The target is a GDSL-type esterase/lipase family protein from Bacillaceae, possibly just one domain of it, and the binder is a 63-residue minibinder.

Target sequence: MKLEGRIVFIGDSITESGRWRDPEQIGYGYVRLIRDYLITAYPHRSFDVVNRGVSGNRIPDLLARWERDVIDLQPDIVSISIGINDVSHISHPLDENREDFFVPMSNESLTHKERKGVFLL

Starting binder: SNYVITAGVYPSEDGKTATIVFTIRDEDGDVVAQQRSVVDKDYDAEDIAEIYLEVLEEFAKNQ

The predicted pose of the binder on its target:
């Protein structure tokens, strides 16, 4: 598959990065830098870069809106950057020996019974 | 076909640096690209975007 199409960035404040104040709704952080690079580096390809960052979000928040903010958008690529607020909510660092932090990509289901995913950024 | 990109951030023991890891998996969960870099704990959007773009370029080459 070529690098092109819809890329959805879902995450927290680092992803949101002023998205709500931006007329383009892309924000002023790394999502914008990536969008700008892609259209310059691949001028004959079609990209649709979508920001779905929400400040303060934790992993359960992403799971709760996954259908609306990921599945319904039919992305070719979904980028997940989350977990820092989950650590801040817990009074100790993430347990590096646990399998608690995992979000499998599945169009049929985001199965909630096997794993809890945390992807730190 | 859908791809998932995930970011892992792993602070050093002394807290002065962090390792950022970007991984792209296909629909079967298989890794098709991965990049990592050690950054200062005060990394910014440019640092994130640079590593992200490295993993995307690796992904594009595997087409």
């Amino acid at each position: 598959m070529k690098l092109e199409g819809r890329i959805v960035f879902i995450g927290d404040s680092i992803t949101e990065s002023g998205r709500w104040r931006d007329p383009e709704q892309i924000g002023y952080g790394y999502v914008r830098l990536i969008r700008d690079y892609l259209i310059t580096a691949y001028p004959h390809r079609s990209f649709d870069v979508v920001n779905r960052g929400v400040s303060g979000n934790r992993i359960p928040d992403l799971l709760a809106r996954w259908e609306r903010d990921v599945i319904d958008l039919q992305p070719d690529i979904v980028s997940i950057s989350i977990g820092i607020n989950d650590v801040s909510h817990i009074s100790h660092p993430l347990d590096e020996n646990r399998e608690d932090f995992f979000v499998p990509m599945s169009n049929e289901s985001l199965t909630h019974k096997e794993r809890k995913g945390v992807f730190l950024l | 076909s859908n791809y998932v990109i995930t970011a892992g951030v792993y602070p050093s023991e002394d807290g002065k640096t962090a390792t950022i890891v970007f991984t792209i998996r296909d629909e079967d969960g298989d890794v098709v690209a991965q990049q990592r870099s050690v950054v200062d704990k005060d990394y910014d959007a440019e640092d994130i975007a640079e590593i992200y773009l490295e993993v995307l370029e690796e992904f594009a080459k595997n087409q």

The site has two parts. The binder's first strand pairs with the target strand running through V78 and I80, while the binder's helix lies across a largely hydrophobic surface that includes target L3, F9, Y30, L33, I34 and Y37. All structures here, and every gain, loss or tie, are computed estimates rather than measurements. Each mutant is made from the best design so far, the incumbent, and compared with it.

Binder A7 makes backbone hydrogen bonds with target I80 and L120 and touches L121. Binder I48 rests on target Y30 and L121, and binder Y52 meets target F9, I34 and S79, hydrogen bonding to the last. What does A7Y+I48V+Y52T do?

Result: The mutant scores below the incumbent, and the pose shifts. Y7 reaches target S81 but gives up alanine's contacts, V48 keeps only target Y30, and T52 only target I34. Lost strand pairing and thinner helix packing could both contribute.

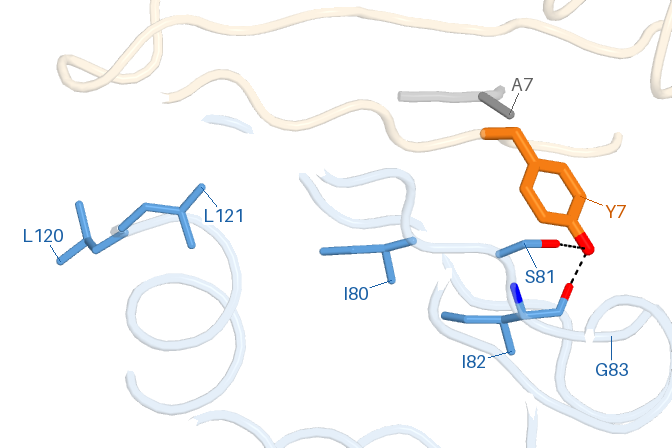
A7Y near target I80, S81, L120 and L121, with the old side chain gray, the new one orange and target residues blue. Throughout, dashed lines are the polar contacts of just the one model drawn; some don't hold up in repeat predictions, and the text doesn't count them.

Binder N2 hydrogen bonds to the backbone of target P75 and lies against M105. How does N2D, similar in shape but charged, fare?

Result: It scores below the incumbent. D2 still touches target M105, but the hydrogen bond is gone. A likely reason is that aspartate's side chain cannot donate to a backbone carbonyl, and target D76 nearby may repel it.

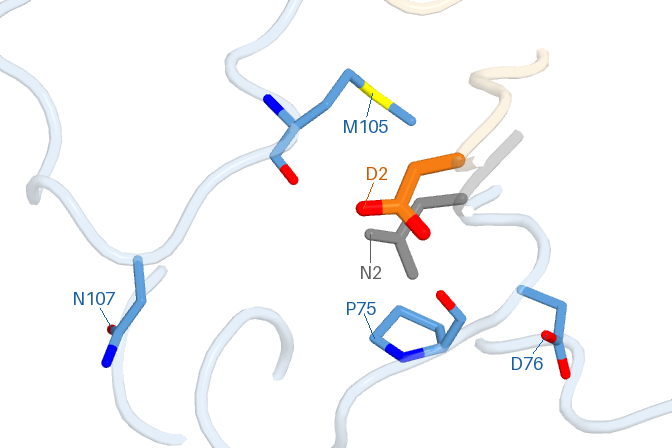
N2D beside target P75, D76 and M105.

Binder I5 pairs through its backbone with target V78 and I80, and its side chain touches I77 and S79. What follows from I5F?

Result: The incumbent scores above this mutant. F5 keeps the same partners, but the pose moves, separating binder V9 from target L120 and binder I48 from target L121. The ring may be too bulky here.

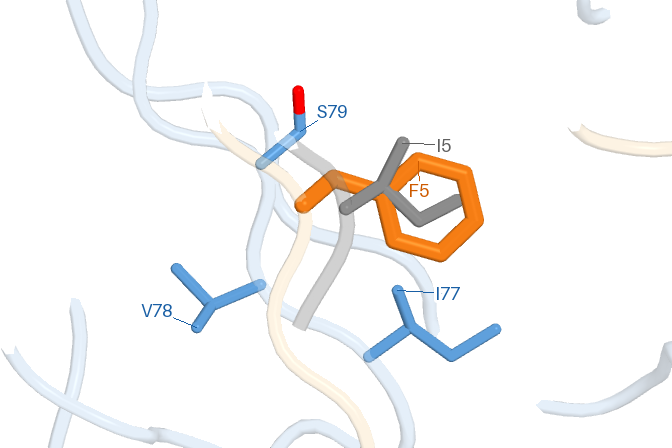
I5F against target I77, V78 and S79.

Binder Y52 sits among target F9, I34 and S79, its hydroxyl bonded to the serine. What happens when Y52F removes that hydroxyl?

Result: The mutant scores above the incumbent and replaces it. F52 keeps all three neighbors without the hydrogen bond, and binder L53 gains target L38. In such oily surroundings, the bond probably does not repay the cost of taking a hydroxyl out of water.

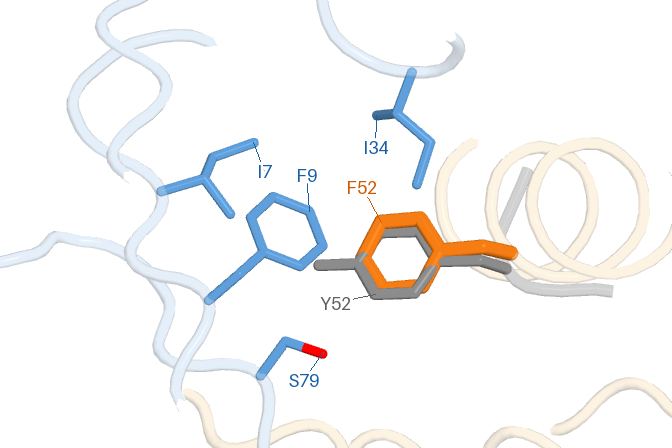
Y52F among target I7, F9, I34 and S79.

Near the end of the helix, binder A60 touches target L3. How does the larger side chain of A60V compare?

Result: It scores below the incumbent. V60 still meets target L3, but the pose shifts and binder L56 loses target L38. Valine may crowd this spot, and its branching near the backbone suits a helix less well than alanine.

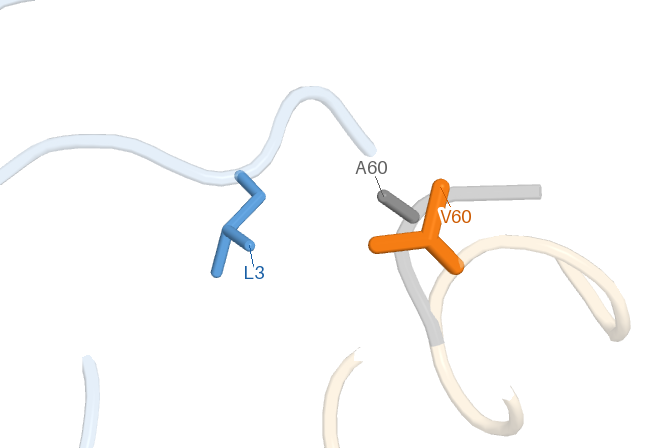
A60V next to target L3.

Binder E46 only grazes target L33. What comes of making it hydrophobic with E46V?

Result: The two designs score about the same, so the incumbent stays. The pose moves, yet V46 makes just as little contact with target L33, suggesting that this position lies at the margin of the interface.

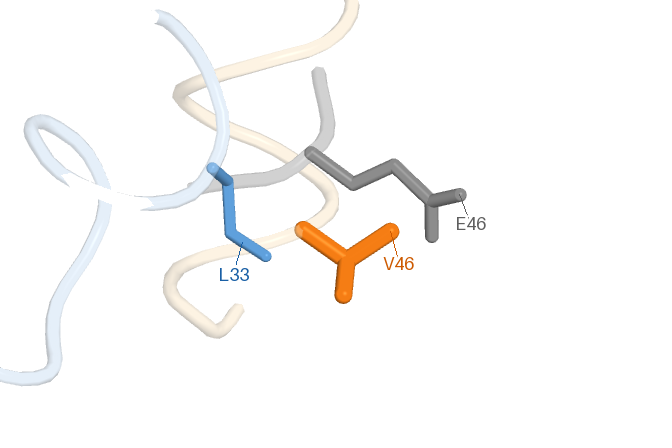
E46V near target L33.

In the incumbent, binder N2 now only brushes target P75 and D76. What is the effect of N2T?

Result: This mutant scores above the incumbent and is carried forward. In a shifted pose, T2 hydrogen bonds to the backbone of target P75 and nestles against P75, I77 and M105. Threonine offers a donor, which aspartate lacks, along with a methyl group for packing, and that pairing plausibly explains the gain.

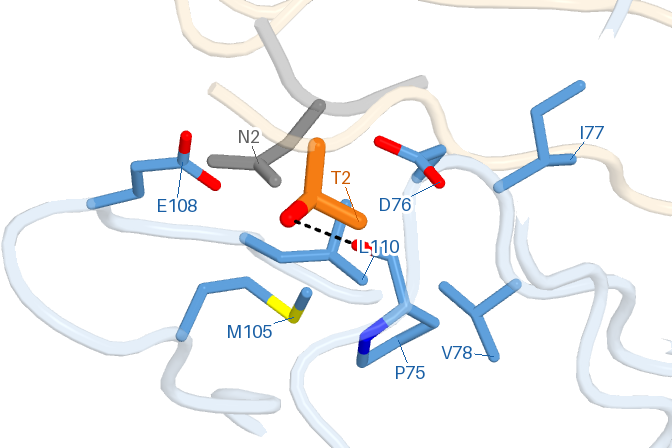
N2T with target P75, D76, I77 and M105.

Binder I48 leans on target Y30. How does I48V do on its own?

Result: The mutant scores below the incumbent. V48 still reaches target Y30, though the pose changes. The contacts offer no clear explanation, but a side chain one carbon smaller may fill the space less fully.

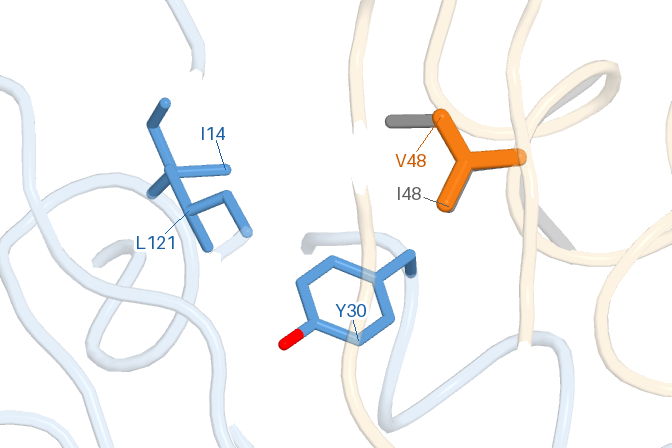
I48V among target I14, Y30 and L121.

Binder E57 hydrogen bonds to target Y37. What happens when E57D shortens it?

Result: The mutant scores about level with the incumbent, which stays. D57 loses the bond and scarcely reaches target Y42, while the shifted pose adds a salt bridge between binder E27 and target K116. Either the original bond matters little or the new pairing offsets its loss.

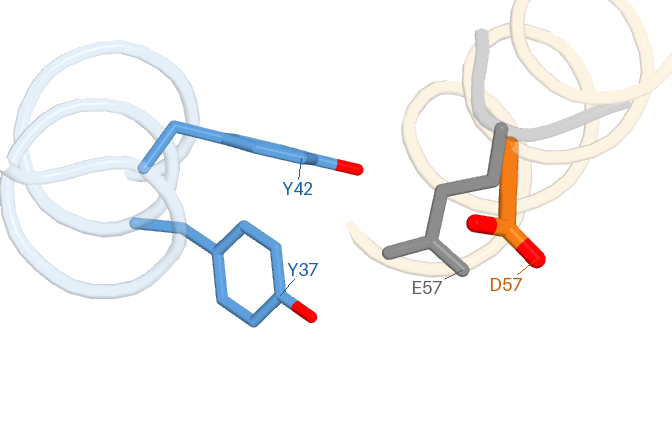
E57D near target Y37 and Y42.

Binder S1 skims target D76, binder Y10 has no steady target contact, and binder L56 touches target L3 and L38. Where does S1A+Y10E+L56I land?

Result: It roughly ties, and is not kept. A1 and E10 remain peripheral, and I56 holds target L3 but not L38. With the pose shifted, binder E57 gains contacts with target Y37 and Y42, which may compensate.

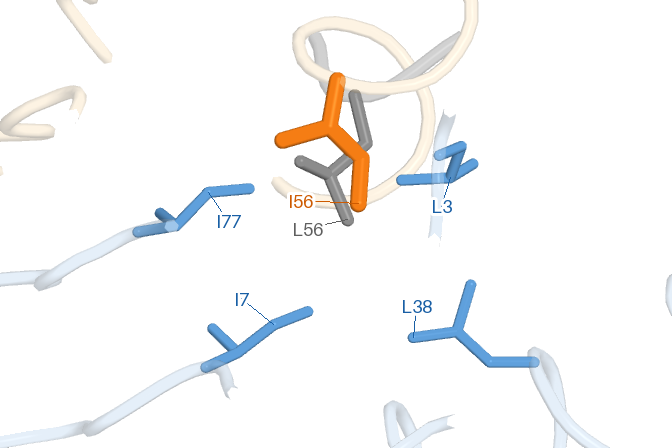
L56I among target L3, I7, L38 and I77.

Binder I5 contacts target I77 and S79 from within the paired strand, binder A49 touches target L33, and binder Q63 touches target M1. What does I5V+A49I+Q63N do?

Result: The mutant scores far below the incumbent. V5 loses target I77, I49 meets target L33 and I34, and N63 stays on target M1. The pose shifts, breaking binder A7's backbone bond with target I80 and parting binder A45 and E46 from target G29 and L33. Isoleucine at 49 may wedge the helix away, though no mutation is isolated here.

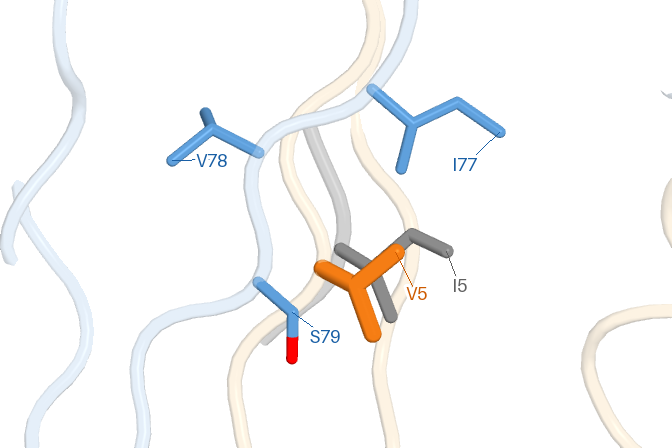
I5V beside target I77, V78 and S79.

Binder L56 spans target L3 and L38. How does the shorter L56V fare?

Result: Its score is about unchanged from the incumbent's, so L56 stays. V56 keeps only target L3, and in the shifted pose binder E57 again engages target Y37 and Y42. This position seems to tolerate branched hydrophobic residues of different sizes.

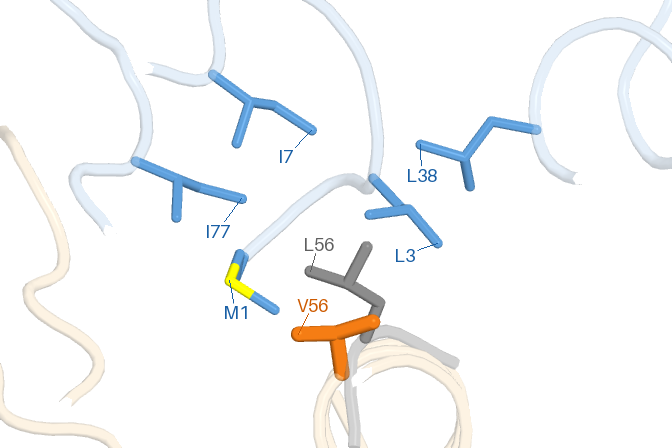
L56V with target M1, L3, L38 and I77.

Binder F52 lies against target F9, I34 and S79. With threonine now at binder position 2, what does F52Y do?

Result: The mutant scores below the incumbent. Y52 recovers its hydrogen bond to target S79 and also touches Y30, so more contacts need not mean a better design. Both directions of this swap favor phenylalanine, supporting the idea that the hydroxyl is costly to bury.

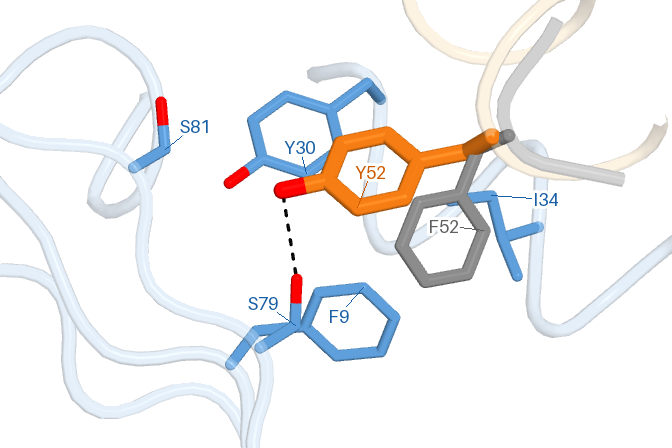
F52Y among target F9, Y30, I34 and S79.

Binder Y3 touches target M1 and pairs through its backbone with D76 and V78. What changes with Y3L?

Result: The scores are about even, and the incumbent remains. Despite a shift in pose, the new leucine keeps those contacts and adds target I77. Backbone pairing probably matters more here than an aromatic ring.

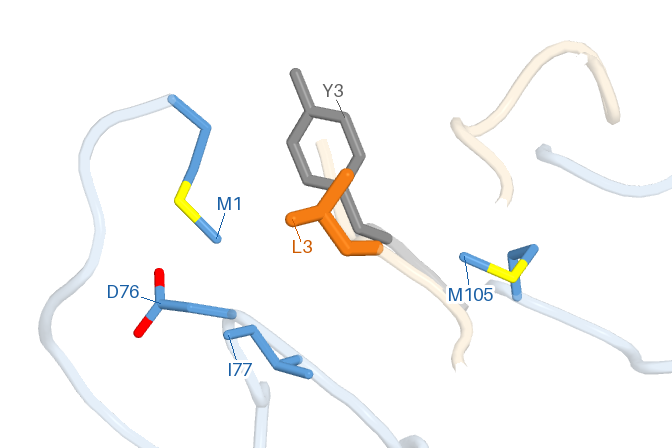
Y3L near target M1, D76 and I77.

Binder I5 rests on target I77 and S79, binder A7 bonds through its backbone to target I80 and touches L121, and binder E57 bonds to target Y37. How does I5V+A7P+E57D compare?

Result: It scores above the incumbent and takes its place. V5 keeps its strand pairing and target S79, while D57 exchanges its bond for a faint contact with target Y42. P7, lacking a backbone NH, loses the bond to target I80 but fits against S81, F119 and L121. That packing may help, but with three mutations together none can take the credit. The outcome does show that valine at 5 need not be harmful.

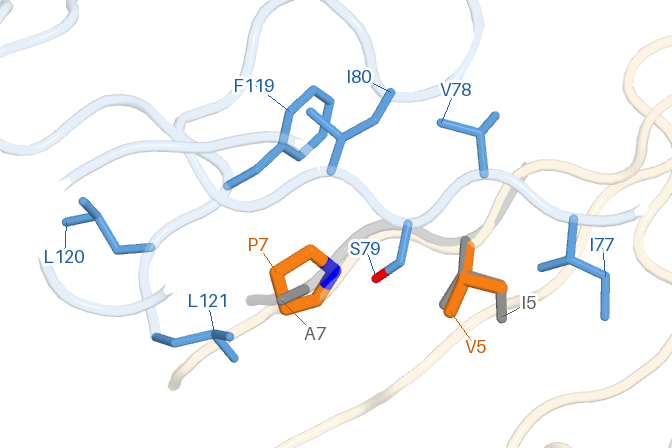
A7P and I5V along target I77 through I80 and F119 through L121.

Binder E46 again makes only glancing contact with target L33. What does E46I bring?

Result: The mutant scores much like the incumbent and is not adopted. I46 does settle against target L33, but as with valine, hydrophobicity at this margin seems to earn little.

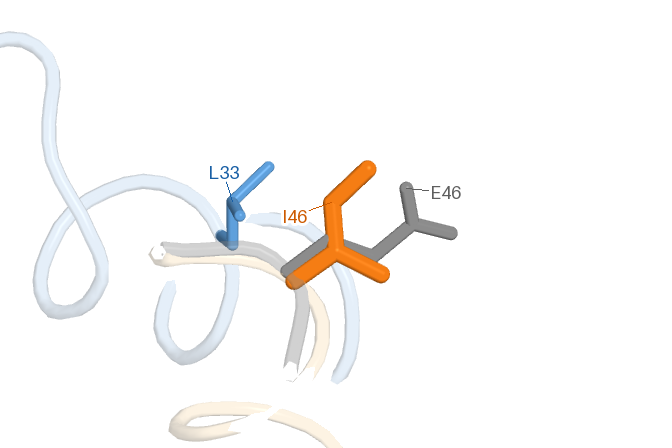
E46I next to target L33.

On the binder's second strand, F22 touches target L121 and T23 has no steady target contact. In the helix, binder L56 meets target L3 and L38. What is the outcome of F22Q+T23S+L56M?

Result: The incumbent scores above the mutant. Neither Q22 nor S23 holds a steady target contact, M56 retains only target L3, and binder F52 loses target S79 as the pose moves. Earlier mutants lose the L38 contact from position 56 without penalty, so removing the ring at 22 is a plausible cause, though untested alone.

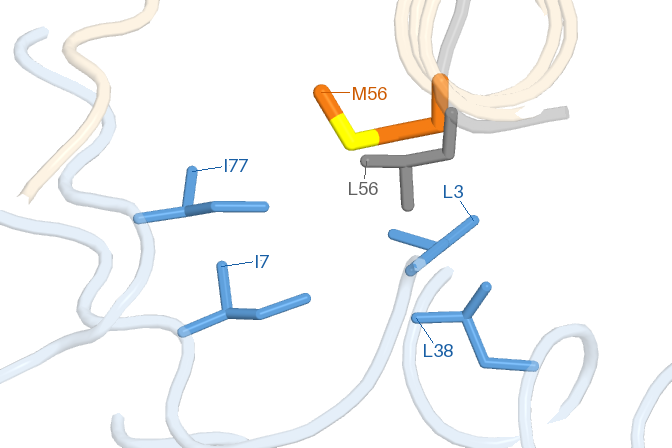
L56M among target L3, I7, L38 and I77.

Binder V4 touches target V78, I80 and V103. How does V4L fare?

Result: It scores about the same, leaving the incumbent in place. L4 trades target I80 for M105, and binder A60 loses target L3. The longer side chain appears to redistribute the packing without improving it.

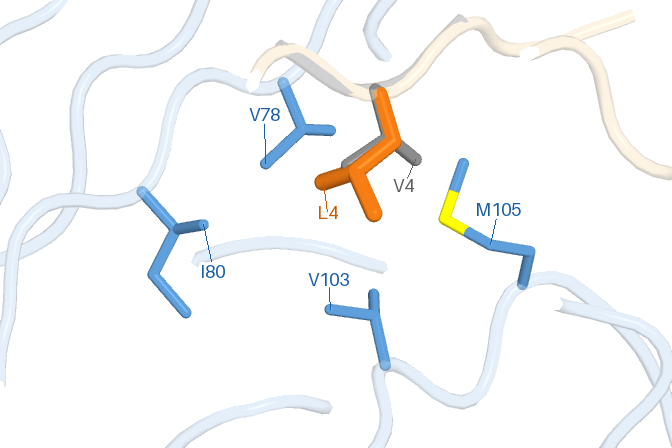
V4L with target V78, I80, V103 and M105.

The best design overall carries N2T+I5V+A7P+Y52F+E57D. It scores far above the starting binder, and its interface is predicted with confidence.

Final binder: STYVVTPGVYPSEDGKTATIVFTIRDEDGDVVAQQRSVVDKDYDAEDIAEIFLEVLDEFAKNQ

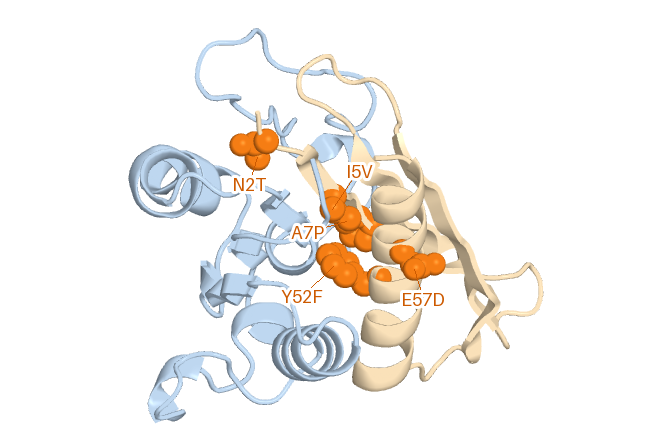
The final complex, with the target pale blue, the binder pale orange and side chains that differ from the start as orange spheres.

For this target, the predictions favor a paired strand backed by a closely fitting hydrophobic helix. Binder positions 3 and 5 supply backbone hydrogen bonds to target D76, V78 and I80. Tyrosine or leucine serves at 3, and valine or leucine at 4. Position 2 does best with threonine, a small, neutral donor for the backbone of target P75. Valine at 5 and proline at 7 are supported only as a set with aspartate at 57, the proline joining binder V9, F22 and Y43 around target L121.

On the helix, the predictions favor phenylalanine at 52 against target F9, I34 and S79, isoleucine at 48 against target Y30, and alanine at 60 against target L3. Binder L53 and F59, never varied, extend this hydrophobic face. Position 56 accepts leucine, isoleucine or valine, while 46 and 57 are indifferent to the substitutions tried.

The changes to avoid are aspartate at 2, phenylalanine at 5, valine at 48 or 60, and tyrosine at 52, even with its extra hydrogen bond. Bulky residues at 7 or 49, threonine at 52 and a polar residue at 22 also deserve caution, although each appears only within a combination that scores lower.